The target is a DUF1878 family protein from Bacillaceae.

Target sequence: MDDLLRRVEKLEYYQRLMLELMPGHTTLFYREVMKAGLDEEDVRAFFQLCEGLNNKCQKQKAEGFVYFTPLFKEFERRIDRRLTVERVIEGCLNQGLYPSLMTQLRKCL

Starting nanobody, numbered sequentially rather than by an antibody scheme: QLQLVESGGGLVQAGGSMRLSCAASRDIVLYTMGWHRQAPGKQRELVAKIQGGNPSYADSVKGRFTISRDNTKNTVYLQMNSLKVEDTAVYYCAAESLFSGRLYWGQGTQVTVSS

In silico complex, binder last:
Amino acid sequence: MDDLLRRVEKLEYYQRLMLELMPGHTTLFYREVMKAGLDEEDVRAFFQLCEGLNNKCQKQKAEGFVYFTPLFKEFERRIDRRLTVERVIEGCLNQGLYPSLMTQLRKCL
Amino acid sequence: QLQLVESGGGLVQAGGSMRLSCAASRDIVLYTMGWHRQAPGKQRELVAKIQGGNPSYADSVKGRFTISRDNTKNTVYLQMNSLKVEDTAVYYCAAESLFSGRLYWGQGTQVTVSS
């Protein structure tokens, strides 16, 4: 038990060191996840939110919508409070995650 | 343990279309889902993958194949149009876990394109 805890603490320390060694000028979503302490279930909830909003965004664009502030407000309202909306949008774009949705959300910043 | 079951393969004429399905035994939102293929005597190659609503394709299939995902059915699809004889292969569904990196494979489905 104590040996396992020591190993986990060492891995967490190495993770922090690796984050400091990564180039910090490019915003990345997975870096925001690690910095905010999100776990697998938190990321699942985020991707499920994005799946739903991405589908809604594509449907609205096909119907001729040009106004997406309500979609942005829903994203802002439902995103995990440990995450910063602007950084998440930019991080997802830099990693190619939900690019259609995130492009529209960026226009609302 | 994630299980993947492919369906939809078979015989099709060149120029035709076919849709492959891959049913997953659990939620796939945290996986990169993909299709690979292996022609006789060749190495298995990536055909298409999708993560976070972002599909990508091998150059040999761009414009002809479309990967999509239905999260509510835990299913990924490969729509194959304008099929060529060289598309003949066993097609495998693959899932790579975002967090663990663990890779899961289906058993494969045969696609045969006749001239």

All structures and outcomes here are computed predictions about the binding interface, not measurements.

The first design makes the mutation L98Y in CDR3. The starting nanobody, which serves as the template, cannot be placed reliably on the target, so its L98 has no known partners. Is this variant predicted to be an improvement?

No, it is a step backward. Its placement is also uncertain, so contacts cannot explain the result.

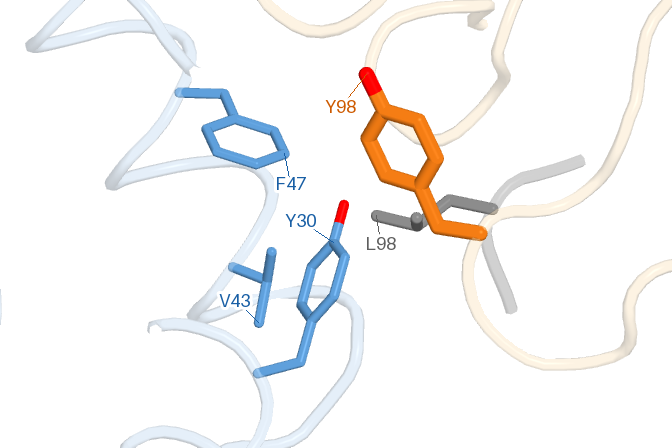
Binder mutation L98Y, with the old side chain gray, the new one orange, and target Y30, V43 and F47 blue. Here and below, any dashes link polar atoms that lie close in one sampled model; the text counts only contacts that most of the models share.

L30R in CDR1 comes together with Q51F in CDR2, and neither original residue has dependable contacts. If the budget covers only variants expected to improve binding, does this pair qualify?

It doesn't; predicted binding goes down. The binder still has no settled position, and this design alone cannot separate the two mutations.

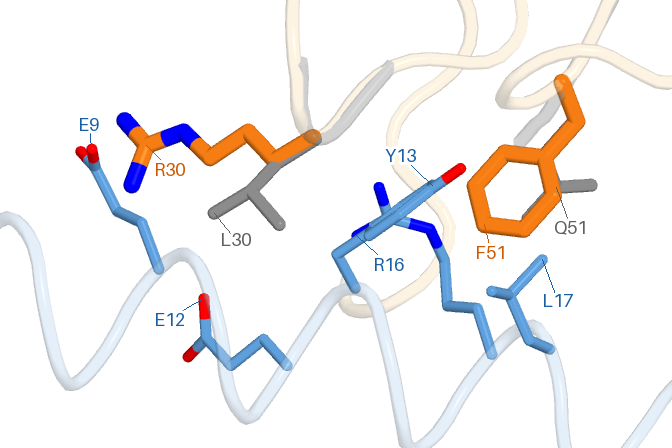
L30R and Q51F, with the old binder laid onto the new pose, beside target E9, E12, Y13, R16 and L17.

L30F puts an aromatic ring in place of that same CDR1 leucine, whose partners remain unknown. Is the design expected to keep, gain or lose binding?

It is likely to lose binding. No trustworthy arrangement emerges to show why, and the start remains the template.

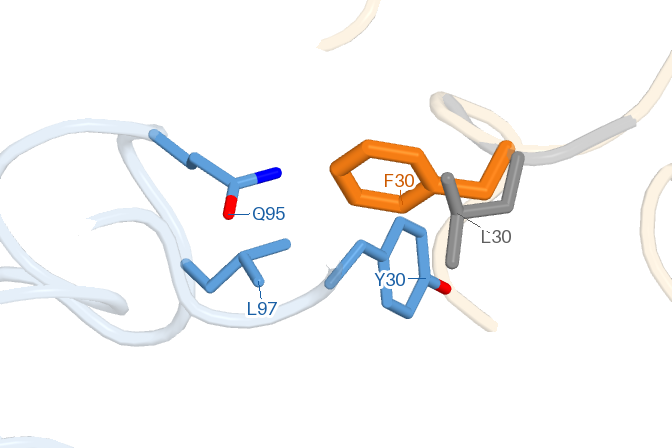
L30F, with the old binder laid onto the new pose, beside target Y30, Q95 and L97.

Q51F alone replaces the CDR2 glutamine, which has no established contacts. Does predicted binding go down?

No, it goes up sharply, and this design becomes the template. The binder now takes a well-defined position, with its F51 against target F47 and L97. A phenyl ring probably suits this hydrophobic patch better than a polar amide does. The comparison also points to L30R as the liability in the earlier pair.

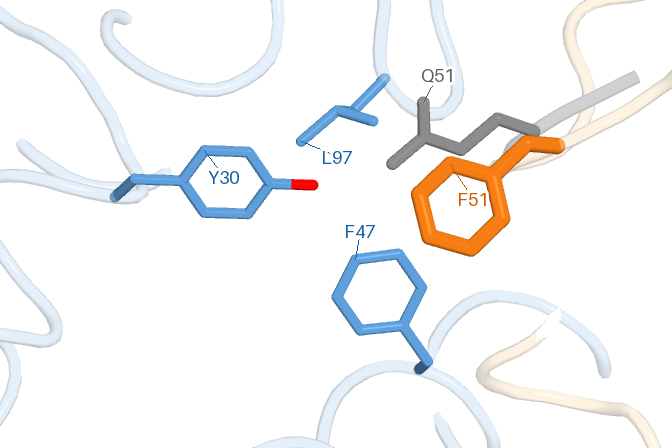
Q51F with target Y30, F47 and L97.

G53V adds a branched side chain to a CDR2 glycine that only grazes target E51, N54, Y98 and P99. Does the model make this a better or a worse binder?

A far worse binder, with no reliable placement. Valine may crowd the target or resist a backbone shape that glycine adopts easily.

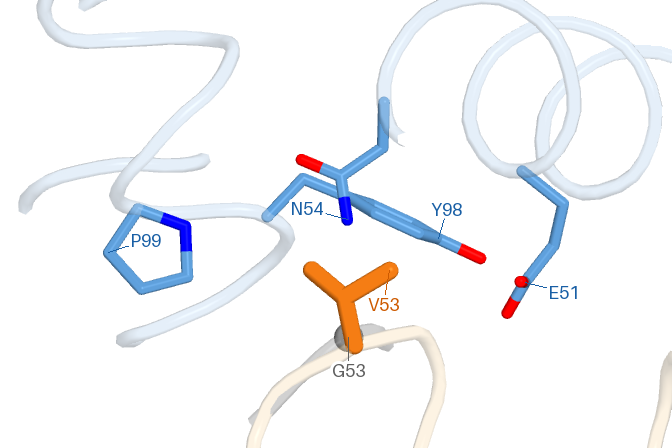
G53V, laid onto the earlier design's pose, with target E51, N54, Y98 and P99.

In CDR3, F99 rests against target E40. Does F99N weaken or strengthen the predicted association?

It weakens it. The asparagine still touches E40 and even forms a hydrogen bond with it, but that bond apparently does not make up for losing the ring's broad surface.

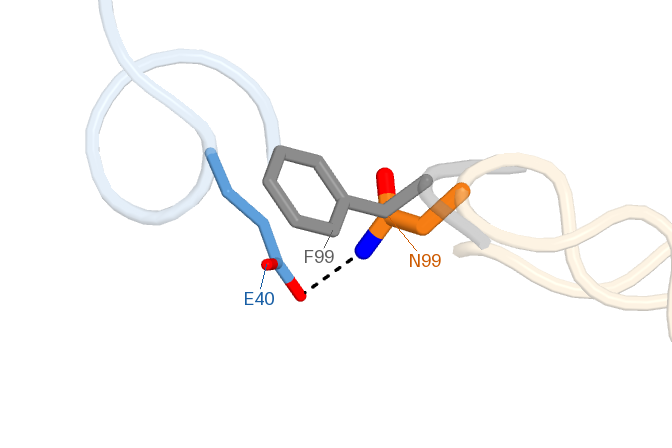
F99N with target E40.

G52A and N54A both alter CDR2. Binder G52 shares a backbone-to-backbone hydrogen bond with target Y98, while binder N54 touches target G96 and P99 and hydrogen-bonds to the G96 backbone. Is the pair predicted to improve on the template?

Yes, and both mutations are carried forward. A52 keeps the backbone bond and adds contact with target L97 and Y98, while A54 retains only P99. A methyl group at 52 may fill a small hydrophobic gap, though neither mutation can be credited separately.

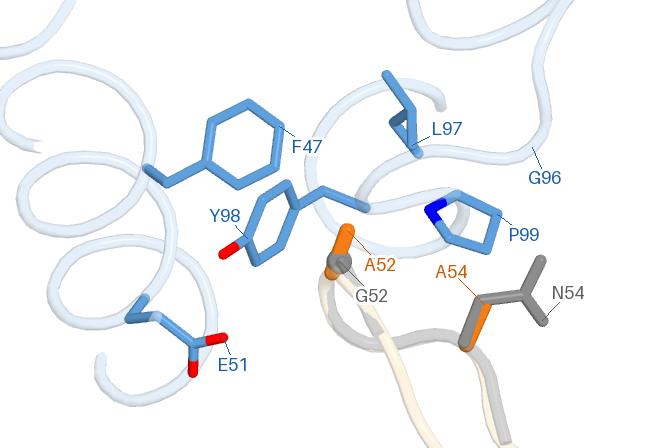
G52A and N54A with target F47, E51, G96, L97, Y98 and P99.

F51I replaces the CDR2 ring that lies against target F47 and L97. Does it earn a place on a shortlist reserved for predicted gains?

It doesn't; computed binding falls steeply. I51 makes no lasting target contact, and binder L98 shifts from target Y30 to F47. Hydrophobicity alone seems insufficient, since isoleucine lacks the ring's reach and flat face.

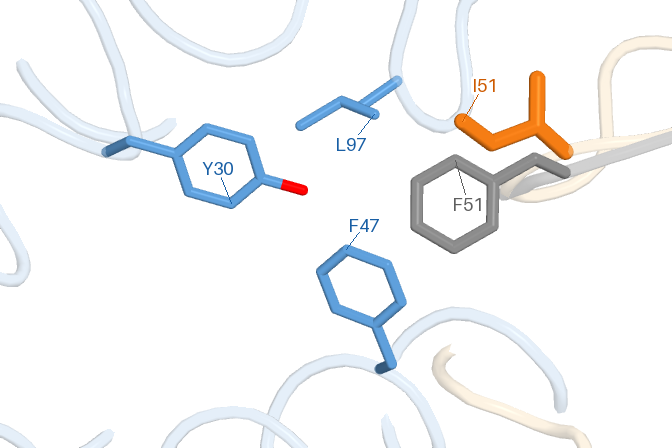
F51I with target Y30, F47 and L97.

D27N removes the charge from a CDR1 aspartate that just brushes target R44 and Q48. Should we expect binding to hold, rise or fall?

It is expected to fall. The asparagine makes the same faint contacts, so these do not explain the loss. One possibility is a longer-range attraction between the aspartate and the positive R44.

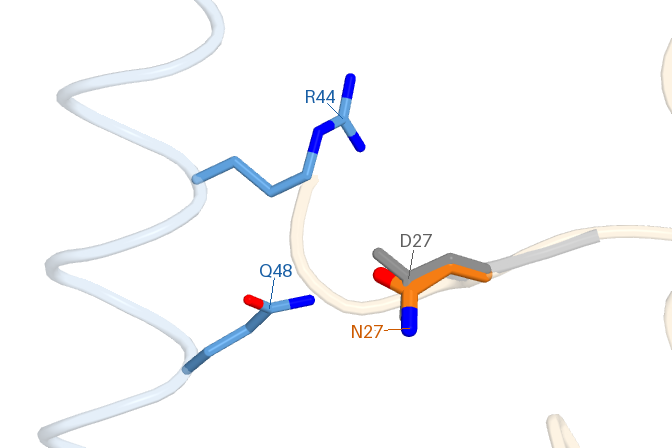
D27N with target R44 and Q48.

V29 in CDR1 nestles against target F47 and Q48. After V29P, does modelled binding drop?

Yes, by a large margin. Proline only skims target F47, Q48 and E51. Its ring restricts the backbone and may keep the loop from fitting closely against this helix.

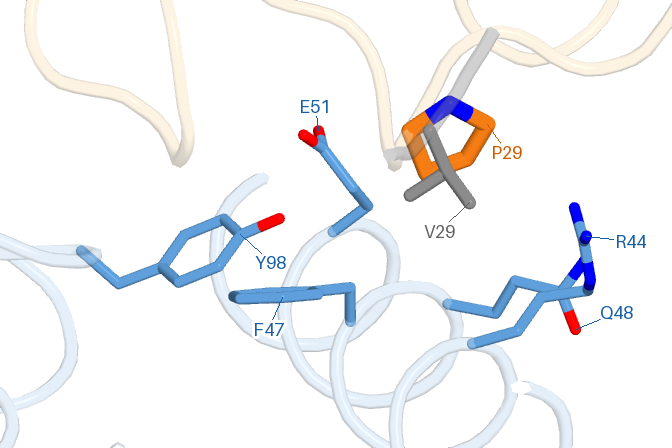
V29P with target R44, F47, Q48, E51 and Y98.

L30F returns on the current template, where the CDR1 leucine contacts target E40, V43, R44 and F47. Is a better or a worse binder predicted?

A much worse one. The ring keeps R44 and F47 and reaches Q48, but loses E40 and V43. Binder V29 moves from target Q48 to E51, binder L98 moves from target Y30 to F47, and binder F99 picks up target R44. The extra bulk may force a poorer fit along the helix.

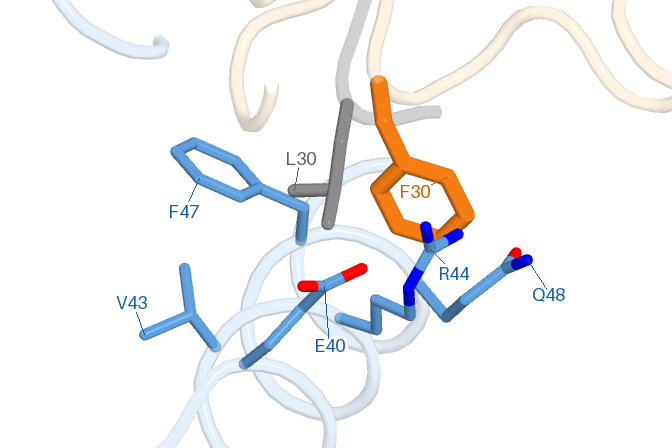
L30F with target E40, V43, R44, F47 and Q48.

A52M lengthens the CDR2 alanine that touches target L97 and Y98 and bonds to the Y98 backbone. Is the computed association stronger or weaker?

Far weaker, and the binder no longer docks convincingly. A space that accepts glycine or alanine is probably too small for methionine.

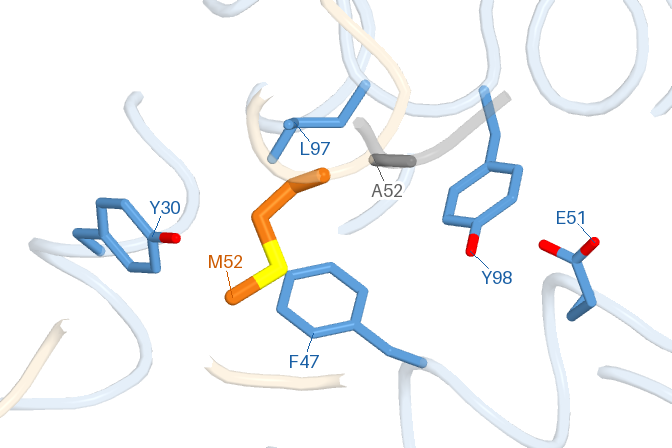
A52M with target Y30, F47, E51, L97 and Y98.

A52L substitutes a branched side chain for the same alanine beside target L97 and Y98. Is that predicted to be an improvement?

No, it is a large step backward. The placement again becomes uncertain, which supports a size limit even for hydrophobic residues.

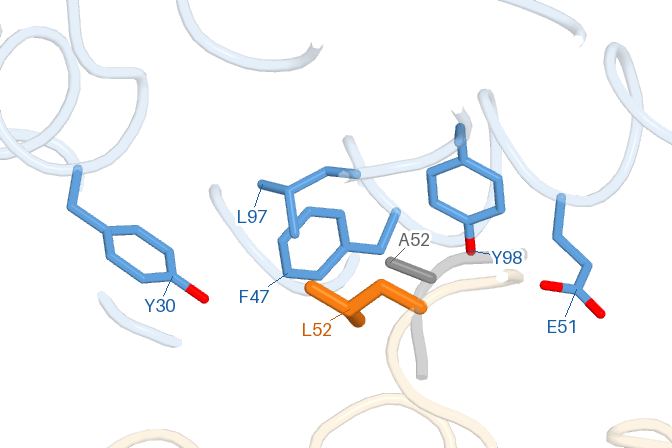
A52L with target Y30, F47, E51, L97 and Y98.

A52L is now paired with G53Q, replacing both that alanine and the glycine lightly touching target E51, N54, Y98 and P99. With funds only for expected improvements, is this design worth making?

It isn't; predicted binding drops greatly. L52 meets target F47 and Y98 without the backbone bond, and Q53 hydrogen-bonds to target N54. Binder F51 loses target F47 and L97, and binder A54 loses P99. The larger pair appears to displace CDR2 from its seat.

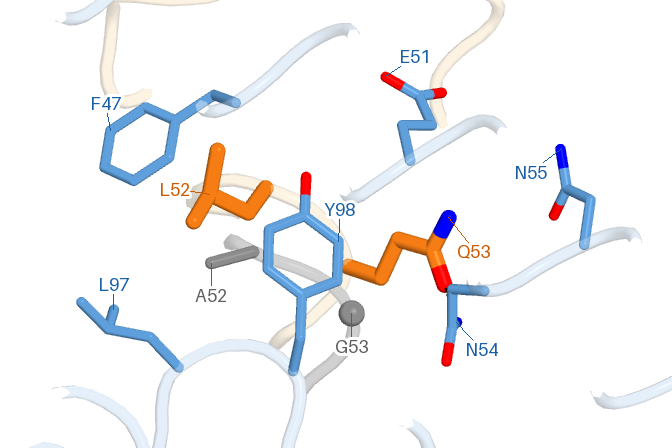
A52L and G53Q with target F47, E51, N54, N55, L97 and Y98.

F51N exchanges the ring against target F47 and L97 for a small amide. Is the design expected to keep, gain or lose binding?

It is likely to lose a great deal, and its position cannot be assigned with confidence. With glutamine and isoleucine also faring poorly, this site seems to want a large aromatic surface.

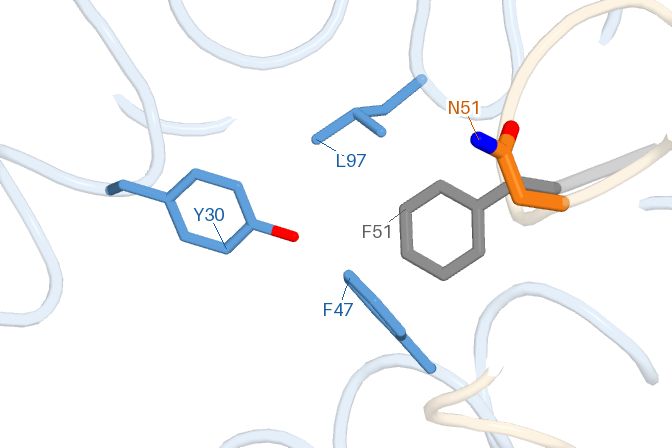
F51N with target Y30, F47 and L97.

L30I moves the branch point of the CDR1 side chain that contacts target E40, V43, R44 and F47. Does predicted binding decline?

No, it rises, and this design becomes the template. I30 itself retains only R44, while binder F99 gains target R44 and binder L98 trades target Y30 for F47. Those neighboring shifts also accompany L30F, so contacts alone do not explain the gain. Isoleucine may allow them without a ring's bulk.

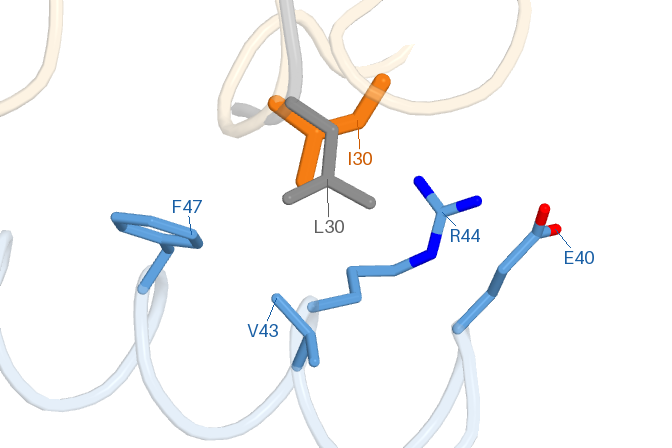
L30I with target E40, V43, R44 and F47.

G53N places an amide where the CDR2 glycine makes glancing contact with target E51, N54, Y98 and P99. Is the modelled binder better or worse?

Worse. N53 settles against target N54 and Y98, and binder L98 regains target Y30, but binder A52 loses a contact with target F47. As with valine, a side chain here may disturb the loop's close fit.

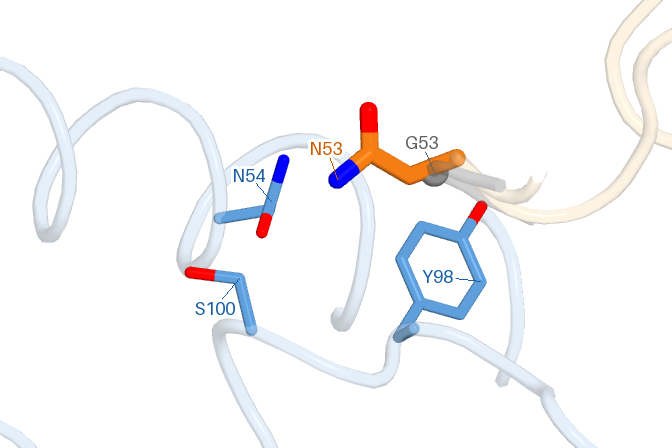
G53N with target N54, Y98 and S100.

V29H replaces the CDR1 valine lying against target F47 and Q48. Does it weaken or strengthen the predicted association?

It weakens it severely, leaving no dependable binding position. Histidine is larger and more polar, and together with the proline result this suggests that valine's particular shape matters.

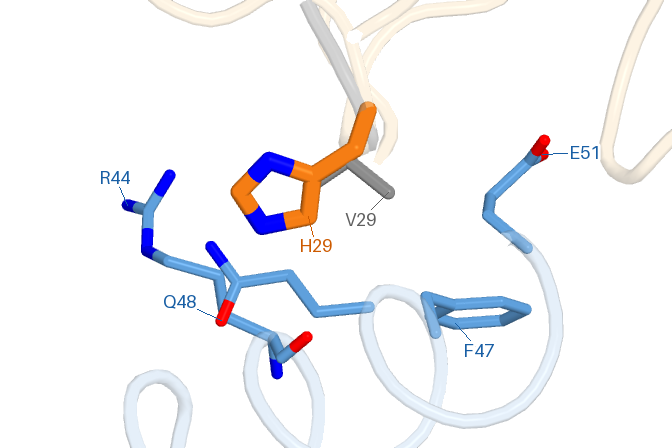
V29H, laid onto the earlier design's pose, with target R44, F47, Q48 and E51.

The best design overall carries L30I, Q51F, G52A and N54A. Its interface is modelled with confidence, and it is predicted to bind far better than the start.

Its sequence: QLQLVESGGGLVQAGGSMRLSCAASRDIVIYTMGWHRQAPGKQRELVAKIFAGAPSYADSVKGRFTISRDNTKNTVYLQMNSLKVEDTAVYYCAAESLFSGRLYWGQGTQVTVSS

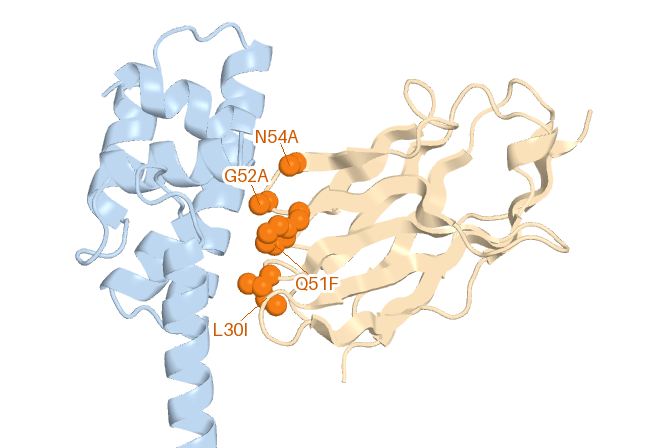
The whole final complex, with the target pale blue, the binder pale orange and the side chains that differ from the start as orange spheres.

Against this target, the predictions favor a CDR2 with phenylalanine at 51, covering target F47 and L97, followed by small residues. Binder A52 fits against target F47, L97 and Y98 and bonds to the Y98 backbone, G53 leaves room, and A54 meets target P99. The two alanines are supported as a pair.

Along the target helix, the predictions favor compact, branched hydrophobic residues in CDR1, with V29 on target F47 and Q48 and I30 on target R44, plus an aspartate nearby at 27. CDR3 supplies nonpolar surface through L98 on target F47 and F99 on target E40, V43 and R44. Framework N71, never varied here, hydrogen-bonds to target E51.

The changes to avoid in the binder are bulk at 52 or 53, loss of the ring at 51 or 99, proline or histidine at 29, phenylalanine or arginine at 30, and asparagine at 27. In these models, a new hydrogen bond does not by itself make a better design.